Q: The target is L-rhamnose mutarotase from Paenibacillaceae: MEKRAFTINIKAGAEAEYKRRHEAVWPRVREALRRHGVRSYSIFMQGTTLFAYMEMEGDFEESFRQLHQDPASVEWRDYMSDLIIRDENMGFHFLECVFRLDGFEPHREGASVRHEASR

The starting nanobody, numbered sequentially like the target, is: QVQLQESGGGLVQAGGSLRLSCAASGGTLRIFAMGWFRQAPGKEREFVAASLRNPLFIYYADSVRGRFTISRDNAKNTVYLEMNSLKPEDTAVYYCAASTDVNAVVFDEEGYEFWGQGTQVTVSS

The predicted pose of the binder on its target:
């Protein structure tokens, strides 16, 4: 499972419309995400900065490249393009992972730690 | 202004391979997208492949996916197209194109401001 985070910036004043469009993400876009190996995808907003976290099966670079050029993804990006501040990387700013803790093992000494190692 | 020079075209038998190159020179603008289009006789020019500066952002036409590989050397402002498993249907003039507009739709020729003169690729059966 590949885990990546990135930021996207939106234009000033676009916050409410960005949220509104994501209330009804097109079914064919959700299908494209699943088809190309996305298993978890969350987008958080602070001001005009979006923080995205994605979990993807397979090789991330190849799977992301395939997802990015999928016709459904292309149409969605065109639809969203009036809100997004683009740059050389289409507005995607991938973040360096500086700490990762995956799958806590249950501990016998009374610690209450939930572990979902197979999910 | 940005000038594009293609090279590497030629005649090859079906199943063969060719490597195209396109070097950008001139101008002060930072190039966003570099790509390849092709035009067969009597047909409309069609998208083949494109690359942004970051190789995570690469695009292929369905007809060439898996057979062609685009790559880019940003230091040389050069884009390459490795064409493998060539078919007679790949016979066309191949044009290099470049765009400086980060909002361009990279598979639409309307998004490209600069064009090379083209290089002929002929695939014989």
């Amino acid at each position: 499972m590949e885990k990546r985070a990135f930021t996207i910036n939106i234009k000033a004043g676009a916050e409410a419309e960005y949220k509104r469009r994501h209330e009804a993400v097109w079914p064919r876009v959700r299908e494209a995400l699943r088809r190309h190996g996305v298993r978890s995808y969350s987008i958080f907003m602070q001001g005009t900065t979006l923080f995205a976290y994605m979990e993807m099966e397979g090789d991330f670079e190849e799977s992301f490249r395939q997802l990015h050029q999928d016709p459904a993804s292309v149409e969605w990006r065109d639809y969203m393009s009036d809100l997004i501040i683009r740059d050389e990387n289409m507005g995607f700013h991938f973040l360096e992972c500086v700490f990762r803790l995956d799958g806590f093992e249950p501990h016998r000494e009374g610690a209450s730690v939930r572990h979902e190692a197979s999910r | 202004q940005v000038q594009l020079q293609e090279s590497g075209g030629g005649l090859v038998q079906a199943g063969g391979s060719l490597r195209l190159s396109c070097a950008a020179s001139g101008g002060t603008l930072r190039i966003f997208a570099m790509g390849w289009f092709r035009q067969a006789p009597g047909k409309e020019r069609e998208f083949v492949a494109a690359s942004l500066r970051n190789p995570l952002f690469i695009y292929y036409a369905d007809s060439v996916r898996g057979r062609f590989t685009i790559s880019r050397d940003n230091a040389k402002n050069t884009v390459y197209l490795e064409m493998n498993s060539l078919k007679p249907e790949d016979t066309a003039v191949y044009y290099c194109a470049a765009s400086t507009d980060v909002n361009a739709v990279v598979f639409d020729e309307e998004g490209y401001e600069f064009w090379g003169q083209g290089t002929q690729v002929t695939v014989s059966s």

A: All structures here, and all judgments of whether binding rises, falls or holds, are computed rather than measured.

Q: What verdict would you give editing the binder's leucine 56 to tyrosine and valine 102 to alanine?

A: Strongly unfavourable; predicted binding plunges. Leu56 in CDR2 rests against target Glu61, Phe64 and Phe94, and Val102 in CDR3 against target Arg86 and Asp87. The variant has no reliable placement, but a buried hydroxyl or lost packing could be responsible.

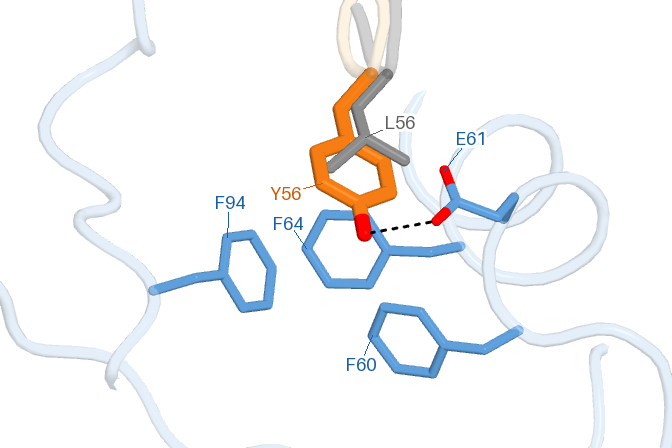
Leucine 56 to tyrosine near Glu61, Phe64 and Phe94, with the old side chain gray, the new orange and target residues blue. Each close-up shows one of several predicted models, with close polar atoms joined by dashes; the text goes by what most predictions agree on, which may be fewer bonds.

Q: Could phenylalanine 32 to leucine, leucine 52 to tyrosine and isoleucine 58 to tyrosine tighten the hold?

A: No, the modelled hold is far looser. Phe32 in CDR1 and Leu52 in CDR2 both lean on target Met90, while Ile58 meets target Arg65. The tyrosines may crowd these spots, though the complex is too uncertain to tell.

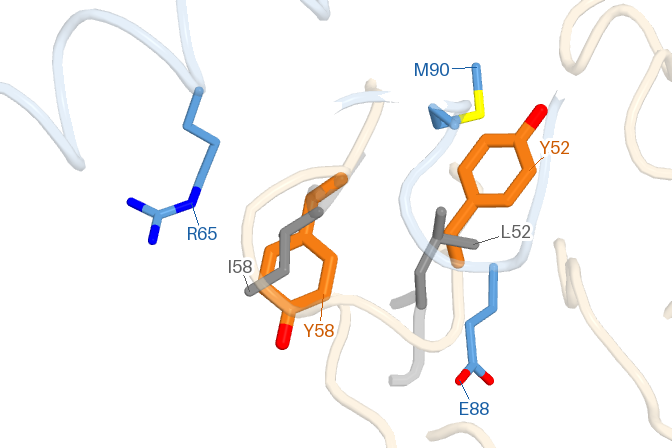
Isoleucine 58 to tyrosine and leucine 52 to tyrosine, with target Arg65, Glu88 and Met90.

Q: Is phenylalanine 32 to tyrosine, with arginine 53 to alanine and isoleucine 58 to threonine, worth pursuing?

A: No, it is predicted to bind much worse. Alanine cannot keep Arg53's salt bridge to target Glu88, and the other edits add polarity beside target Met90 and Arg65. No dependable arrangement emerges to separate these effects.

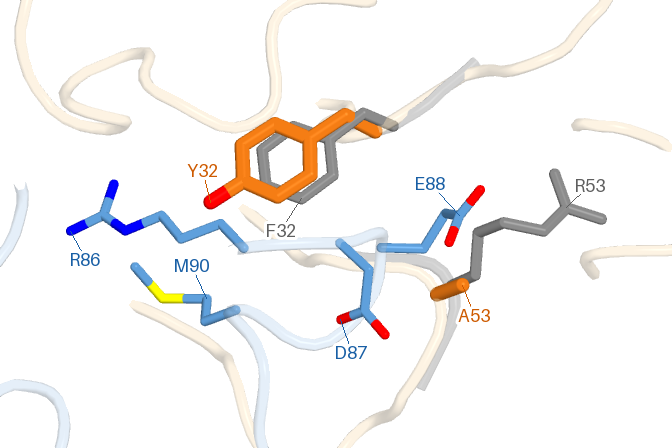
Phenylalanine 32 to tyrosine and arginine 53 to alanine, near target Glu88 and Met90.

Q: True or false: arginine 53 to tyrosine, asparagine 54 to threonine and leucine 56 to methionine would outperform the working design.

A: False, it is expected to underperform badly. These CDR2 edits remove the charge facing target Glu88, alter a glancing contact with target Asn89 and put a more flexible chain against target Phe64. How the variant would dock is unclear.

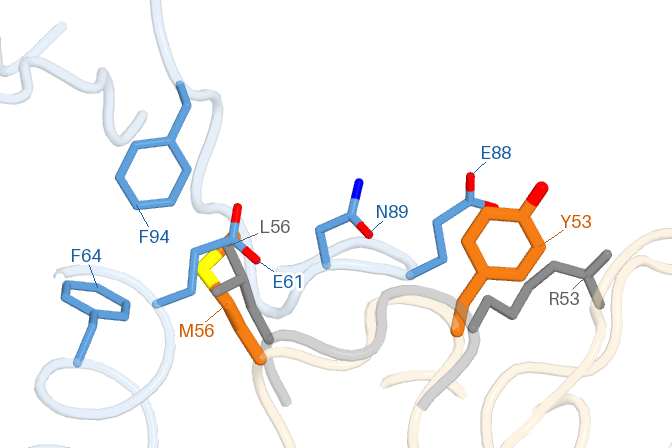
Leucine 56 to methionine and arginine 53 to tyrosine, with target Phe64, Glu88 and Phe94.

Q: Would dropping phenylalanine 57 to tryptophan, tyrosine 59 to tryptophan and asparagine 103 to tyrosine mean missing a better binder?

A: Yes, predicted binding improves, and this becomes the working design. Like phenylalanine, Trp57 sits against target Phe64, His68, Met90 and Phe92, where a broader ring plausibly fits better. Trp59 stays against target His68 and Gln69 but loses the hydrogen bond to His68.

In CDR3, Tyr103 keeps a hydrogen bond to target Arg86's backbone, adds one to Ile84's and lies against Arg86. Binder Asn54 and Ile58 also gain hydrogen bonds, to target Asn89 and Gln69 respectively. No single edit can claim the gain.

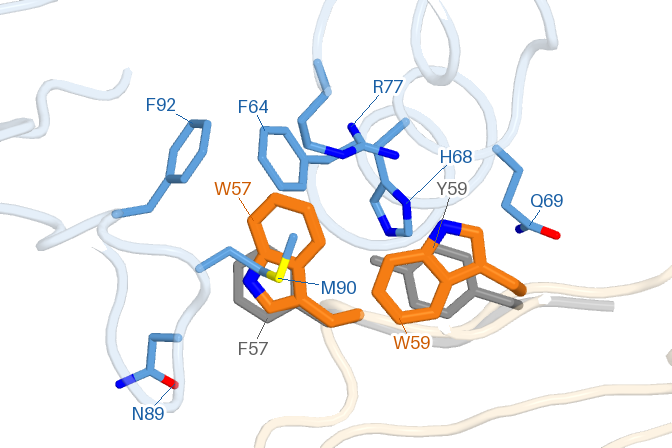
Phenylalanine 57 to tryptophan and tyrosine 59 to tryptophan, among target Phe64, His68, Gln69, Met90 and Phe92.

Q: In what direction, if any, would leucine 52 to tryptophan, tryptophan 57 to histidine and isoleucine 58 to leucine move binding?

A: Steeply downward in the prediction, with no trustworthy pose. Histidine offers the largely hydrophobic patch around target Phe64 and Phe92 a smaller, more polar ring. Extra bulk beside target Met90 or altered branching against target Arg65 may also hurt.

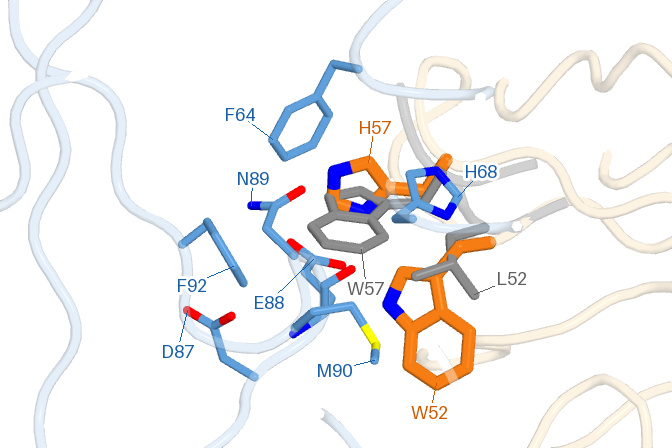
Tryptophan 57 to histidine and leucine 52 to tryptophan, overlaid on the earlier pose near target Phe64, Met90 and Phe92.

Q: What is your verdict on phenylalanine 32 to tryptophan with tryptophan 57 to serine?

A: Very unfavourable; computed binding collapses and the placement is uncertain. Serine probably leaves Trp57's patch uncovered, while Trp32 may be too large beside target Glu88 and Met90.

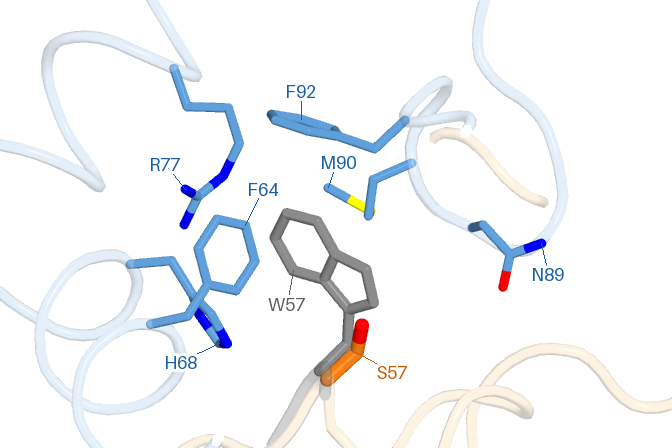
Tryptophan 57 to serine, overlaid on the earlier pose with target Phe64, His68, Met90 and Phe92.

Q: Could arginine 53 to tyrosine and tryptophan 57 to valine give a tighter hold?

A: No, a much looser one is predicted, without a convincing docking. The salt bridge to target Glu88 goes, and valine, although hydrophobic, is probably too short to span target Phe64 and Phe92.

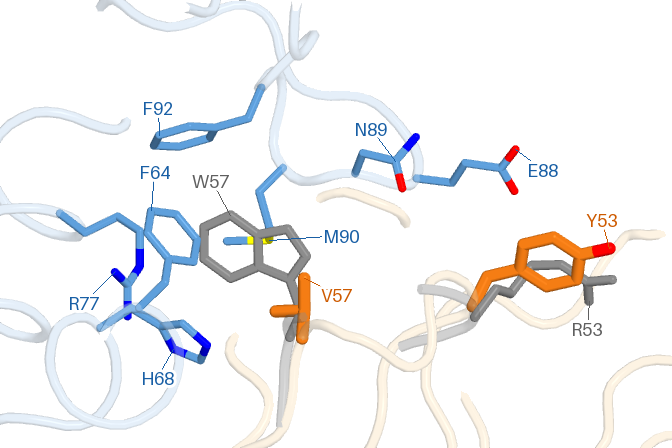
Tryptophan 57 to valine and arginine 53 to tyrosine, overlaid on the earlier pose with target Phe64, Glu88 and Phe92.

Q: Is proline 55 to glycine with tyrosine 103 to histidine worth pursuing?

A: No, modelled binding is worse. Gly55 preserves the backbone hydrogen bond to target Arg65, though it may loosen CDR2. His103 still touches target Arg86 but loses tyrosine's hydrogen bonds to the Ile84 and Arg86 backbone, perhaps for lack of reach.

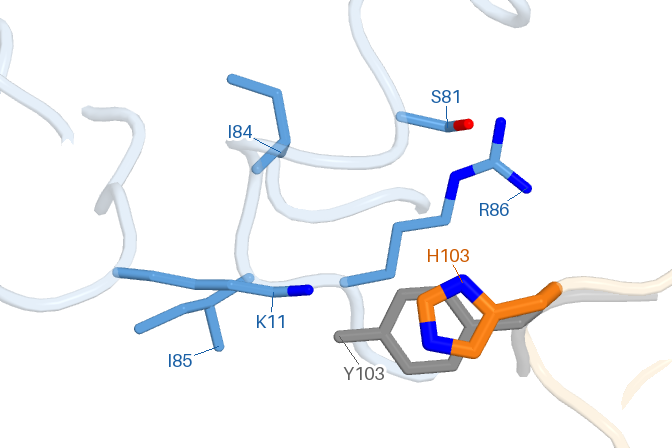
Tyrosine 103 to histidine, beside target Ile84 and Arg86.

Q: True or false: asparagine 54 to serine with tryptophan 57 to phenylalanine would beat the working design.

A: False, it is predicted to fall short. The shorter Ser54 only grazes target Asn89, losing the hydrogen bond. Phe57 retains target Phe64, Met90 and Phe92 but trades His68 for Asn89. Either loss could outweigh the small gains nearby.

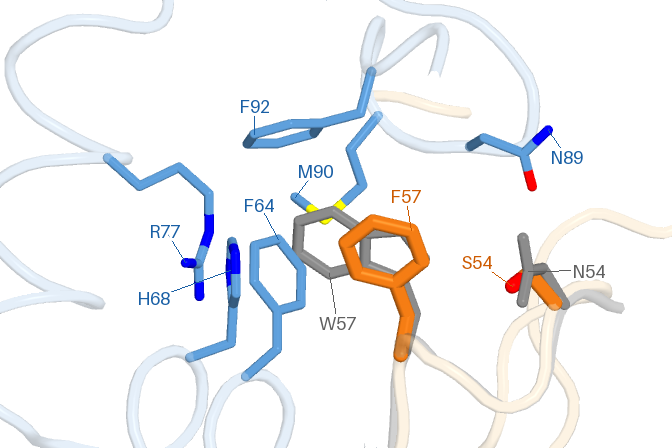
Tryptophan 57 to phenylalanine and asparagine 54 to serine, with target His68, Asn89 and Phe92.

Q: Would dropping arginine 53 to histidine with leucine 56 to phenylalanine mean missing a better binder?

A: Yes, it is expected to bind better, so both edits carry forward. His53 replaces the salt bridge to target Glu88 with a hydrogen bond. Phe56 keeps target Glu61 and Phe64, leaves Phe94 and lies against Arg65, to which its backbone hydrogen bond switches from His68.

Binder Trp57 and Trp59 also engage target Arg65, while Pro55 and Ile58 lose backbone hydrogen bonds. Rings pack well along arginine, which may explain the net gain.

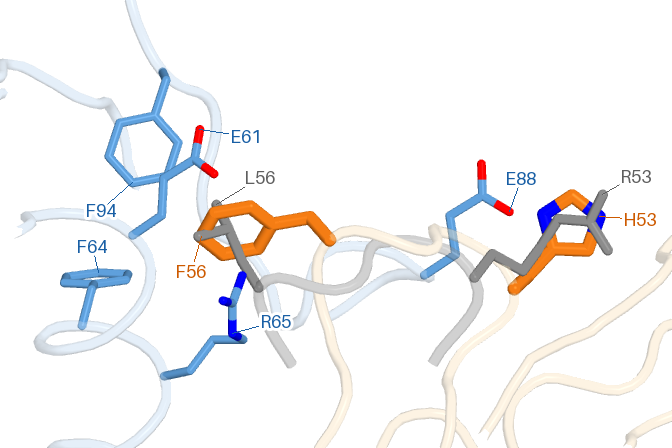
Leucine 56 to phenylalanine and arginine 53 to histidine, with target Glu61, Phe64, Arg65 and Glu88.

Q: Which way would tryptophan 57 to phenylalanine and tryptophan 59 to tyrosine move binding?

A: Sharply downward in the model. Both smaller rings leave target Arg65 and shift toward Arg77, with Phe57 also abandoning target Phe64. Binder Phe56 and Tyr60 lose backbone hydrogen bonds, and the binder's own Arg65 loses its salt bridge to target Glu62. The tryptophans together seem to hold the binder in position.

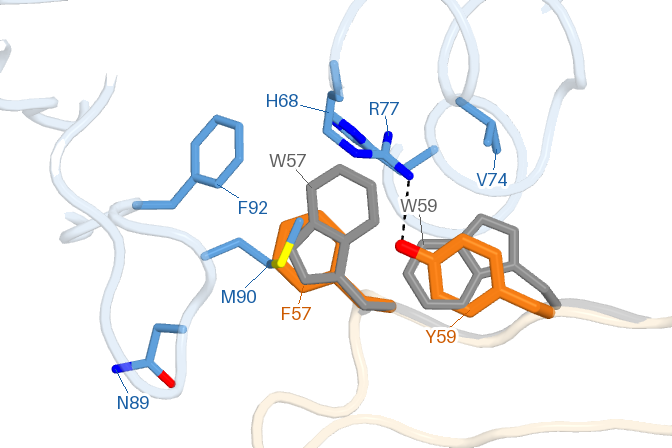
Tryptophan 57 to phenylalanine and tryptophan 59 to tyrosine near target His68, Val74 and Arg77, with the old binder overlaid on the new pose.

Q: What verdict would you give phenylalanine 56 to leucine with tryptophan 57 to phenylalanine?

A: Heavily unfavourable, by prediction. Leu56 returns to target Phe94 and Phe57 touches target His68, but both lose target Arg65, as does the unedited Trp59. This supports the idea that the rings around that arginine matter.

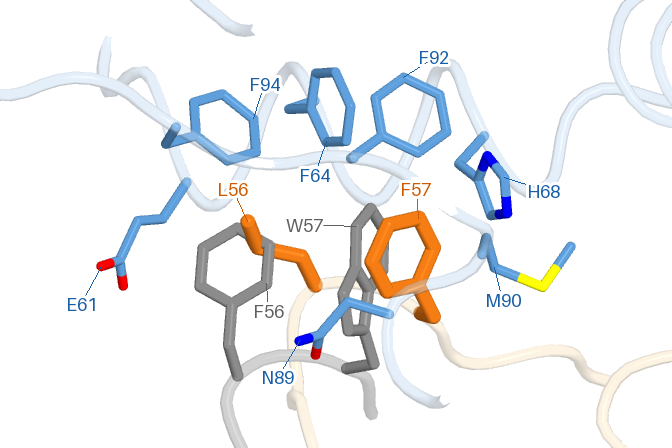
Tryptophan 57 to phenylalanine and phenylalanine 56 to leucine, with target Phe64, His68 and Phe94.

Q: Could arginine 30 to phenylalanine and valine 105 to asparagine tighten the hold?

A: Yes, the predicted hold is tighter, and this becomes the working design. In CDR1, Phe30 lies against target Glu88 where arginine forms a salt bridge. In CDR3, Asn105 only brushes target Val74, which valine sits against. These contacts don't explain the gain, though the salt bridge appears dispensable.

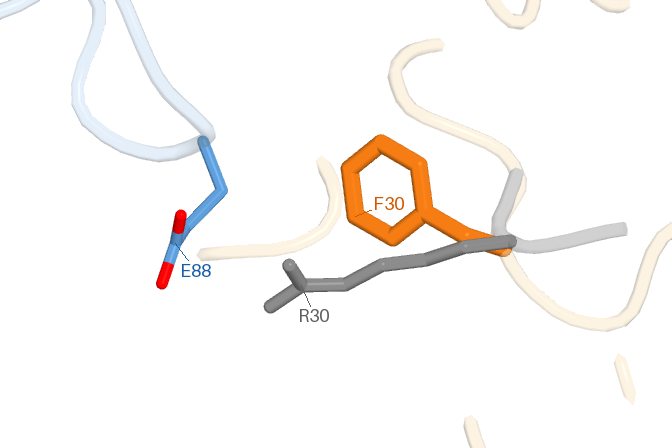
Arginine 30 to phenylalanine, beside target Glu88.

Q: Is phenylalanine 56 to leucine with isoleucine 58 to glycine worth pursuing?

A: No, computed binding is far worse, and the arrangement is unresolved. Both edits remove bulk that rests on target Arg65, and glycine may also make CDR2 floppier.

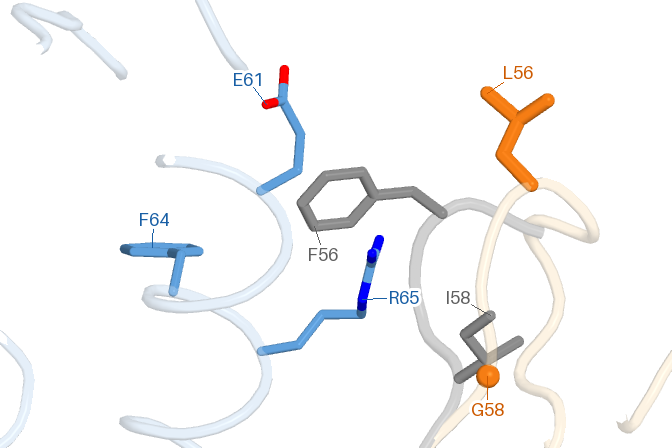
Phenylalanine 56 to leucine and isoleucine 58 to glycine, overlaid on the earlier pose with target Glu61, Phe64 and Arg65.

Q: Which design comes out best?

A: The one carrying Phe30, His53, Phe56, Trp57, Trp59, Tyr103 and Asn105, predicted to bind far better than the start through a confidently modelled interface: QVQLQESGGGLVQAGGSLRLSCAASGGTLFIFAMGWFRQAPGKEREFVAASLHNPFWIWYADSVRGRFTISRDNAKNTVYLEMNSLKPEDTAVYYCAASTDVYANVFDEEGYEFWGQGTQVTVSS

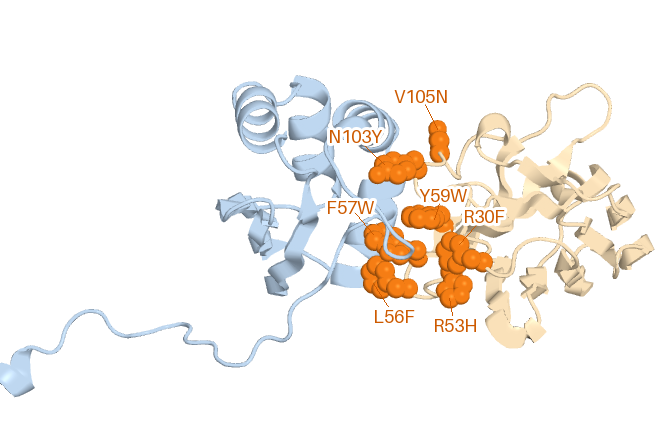
The final complex, target pale blue and binder pale orange, with side chains that differ from the start as orange spheres.

Q: What does this target want from a binder?

A: The predictions favor large aromatics in CDR2: Phe56 against target Glu61, Phe64 and Arg65, Trp57 across Phe64, His68, Met90 and Phe92, and Trp59 against Arg65, Gln69 and Met90. They also favor an amide at binder 54 for target Asn89, and tyrosine at 103 to reach target Ile84's backbone. Target Glu88 accepts phenylalanines at binder 30 and 32 without needing a salt bridge.

Since the edits come in groups, individual preferences remain inferences. Still, the predictions argue against shrinking binder Trp57, removing bulk around target Arg65, or replacing binder Phe32, Leu52 or Ile58 with the residues tried here.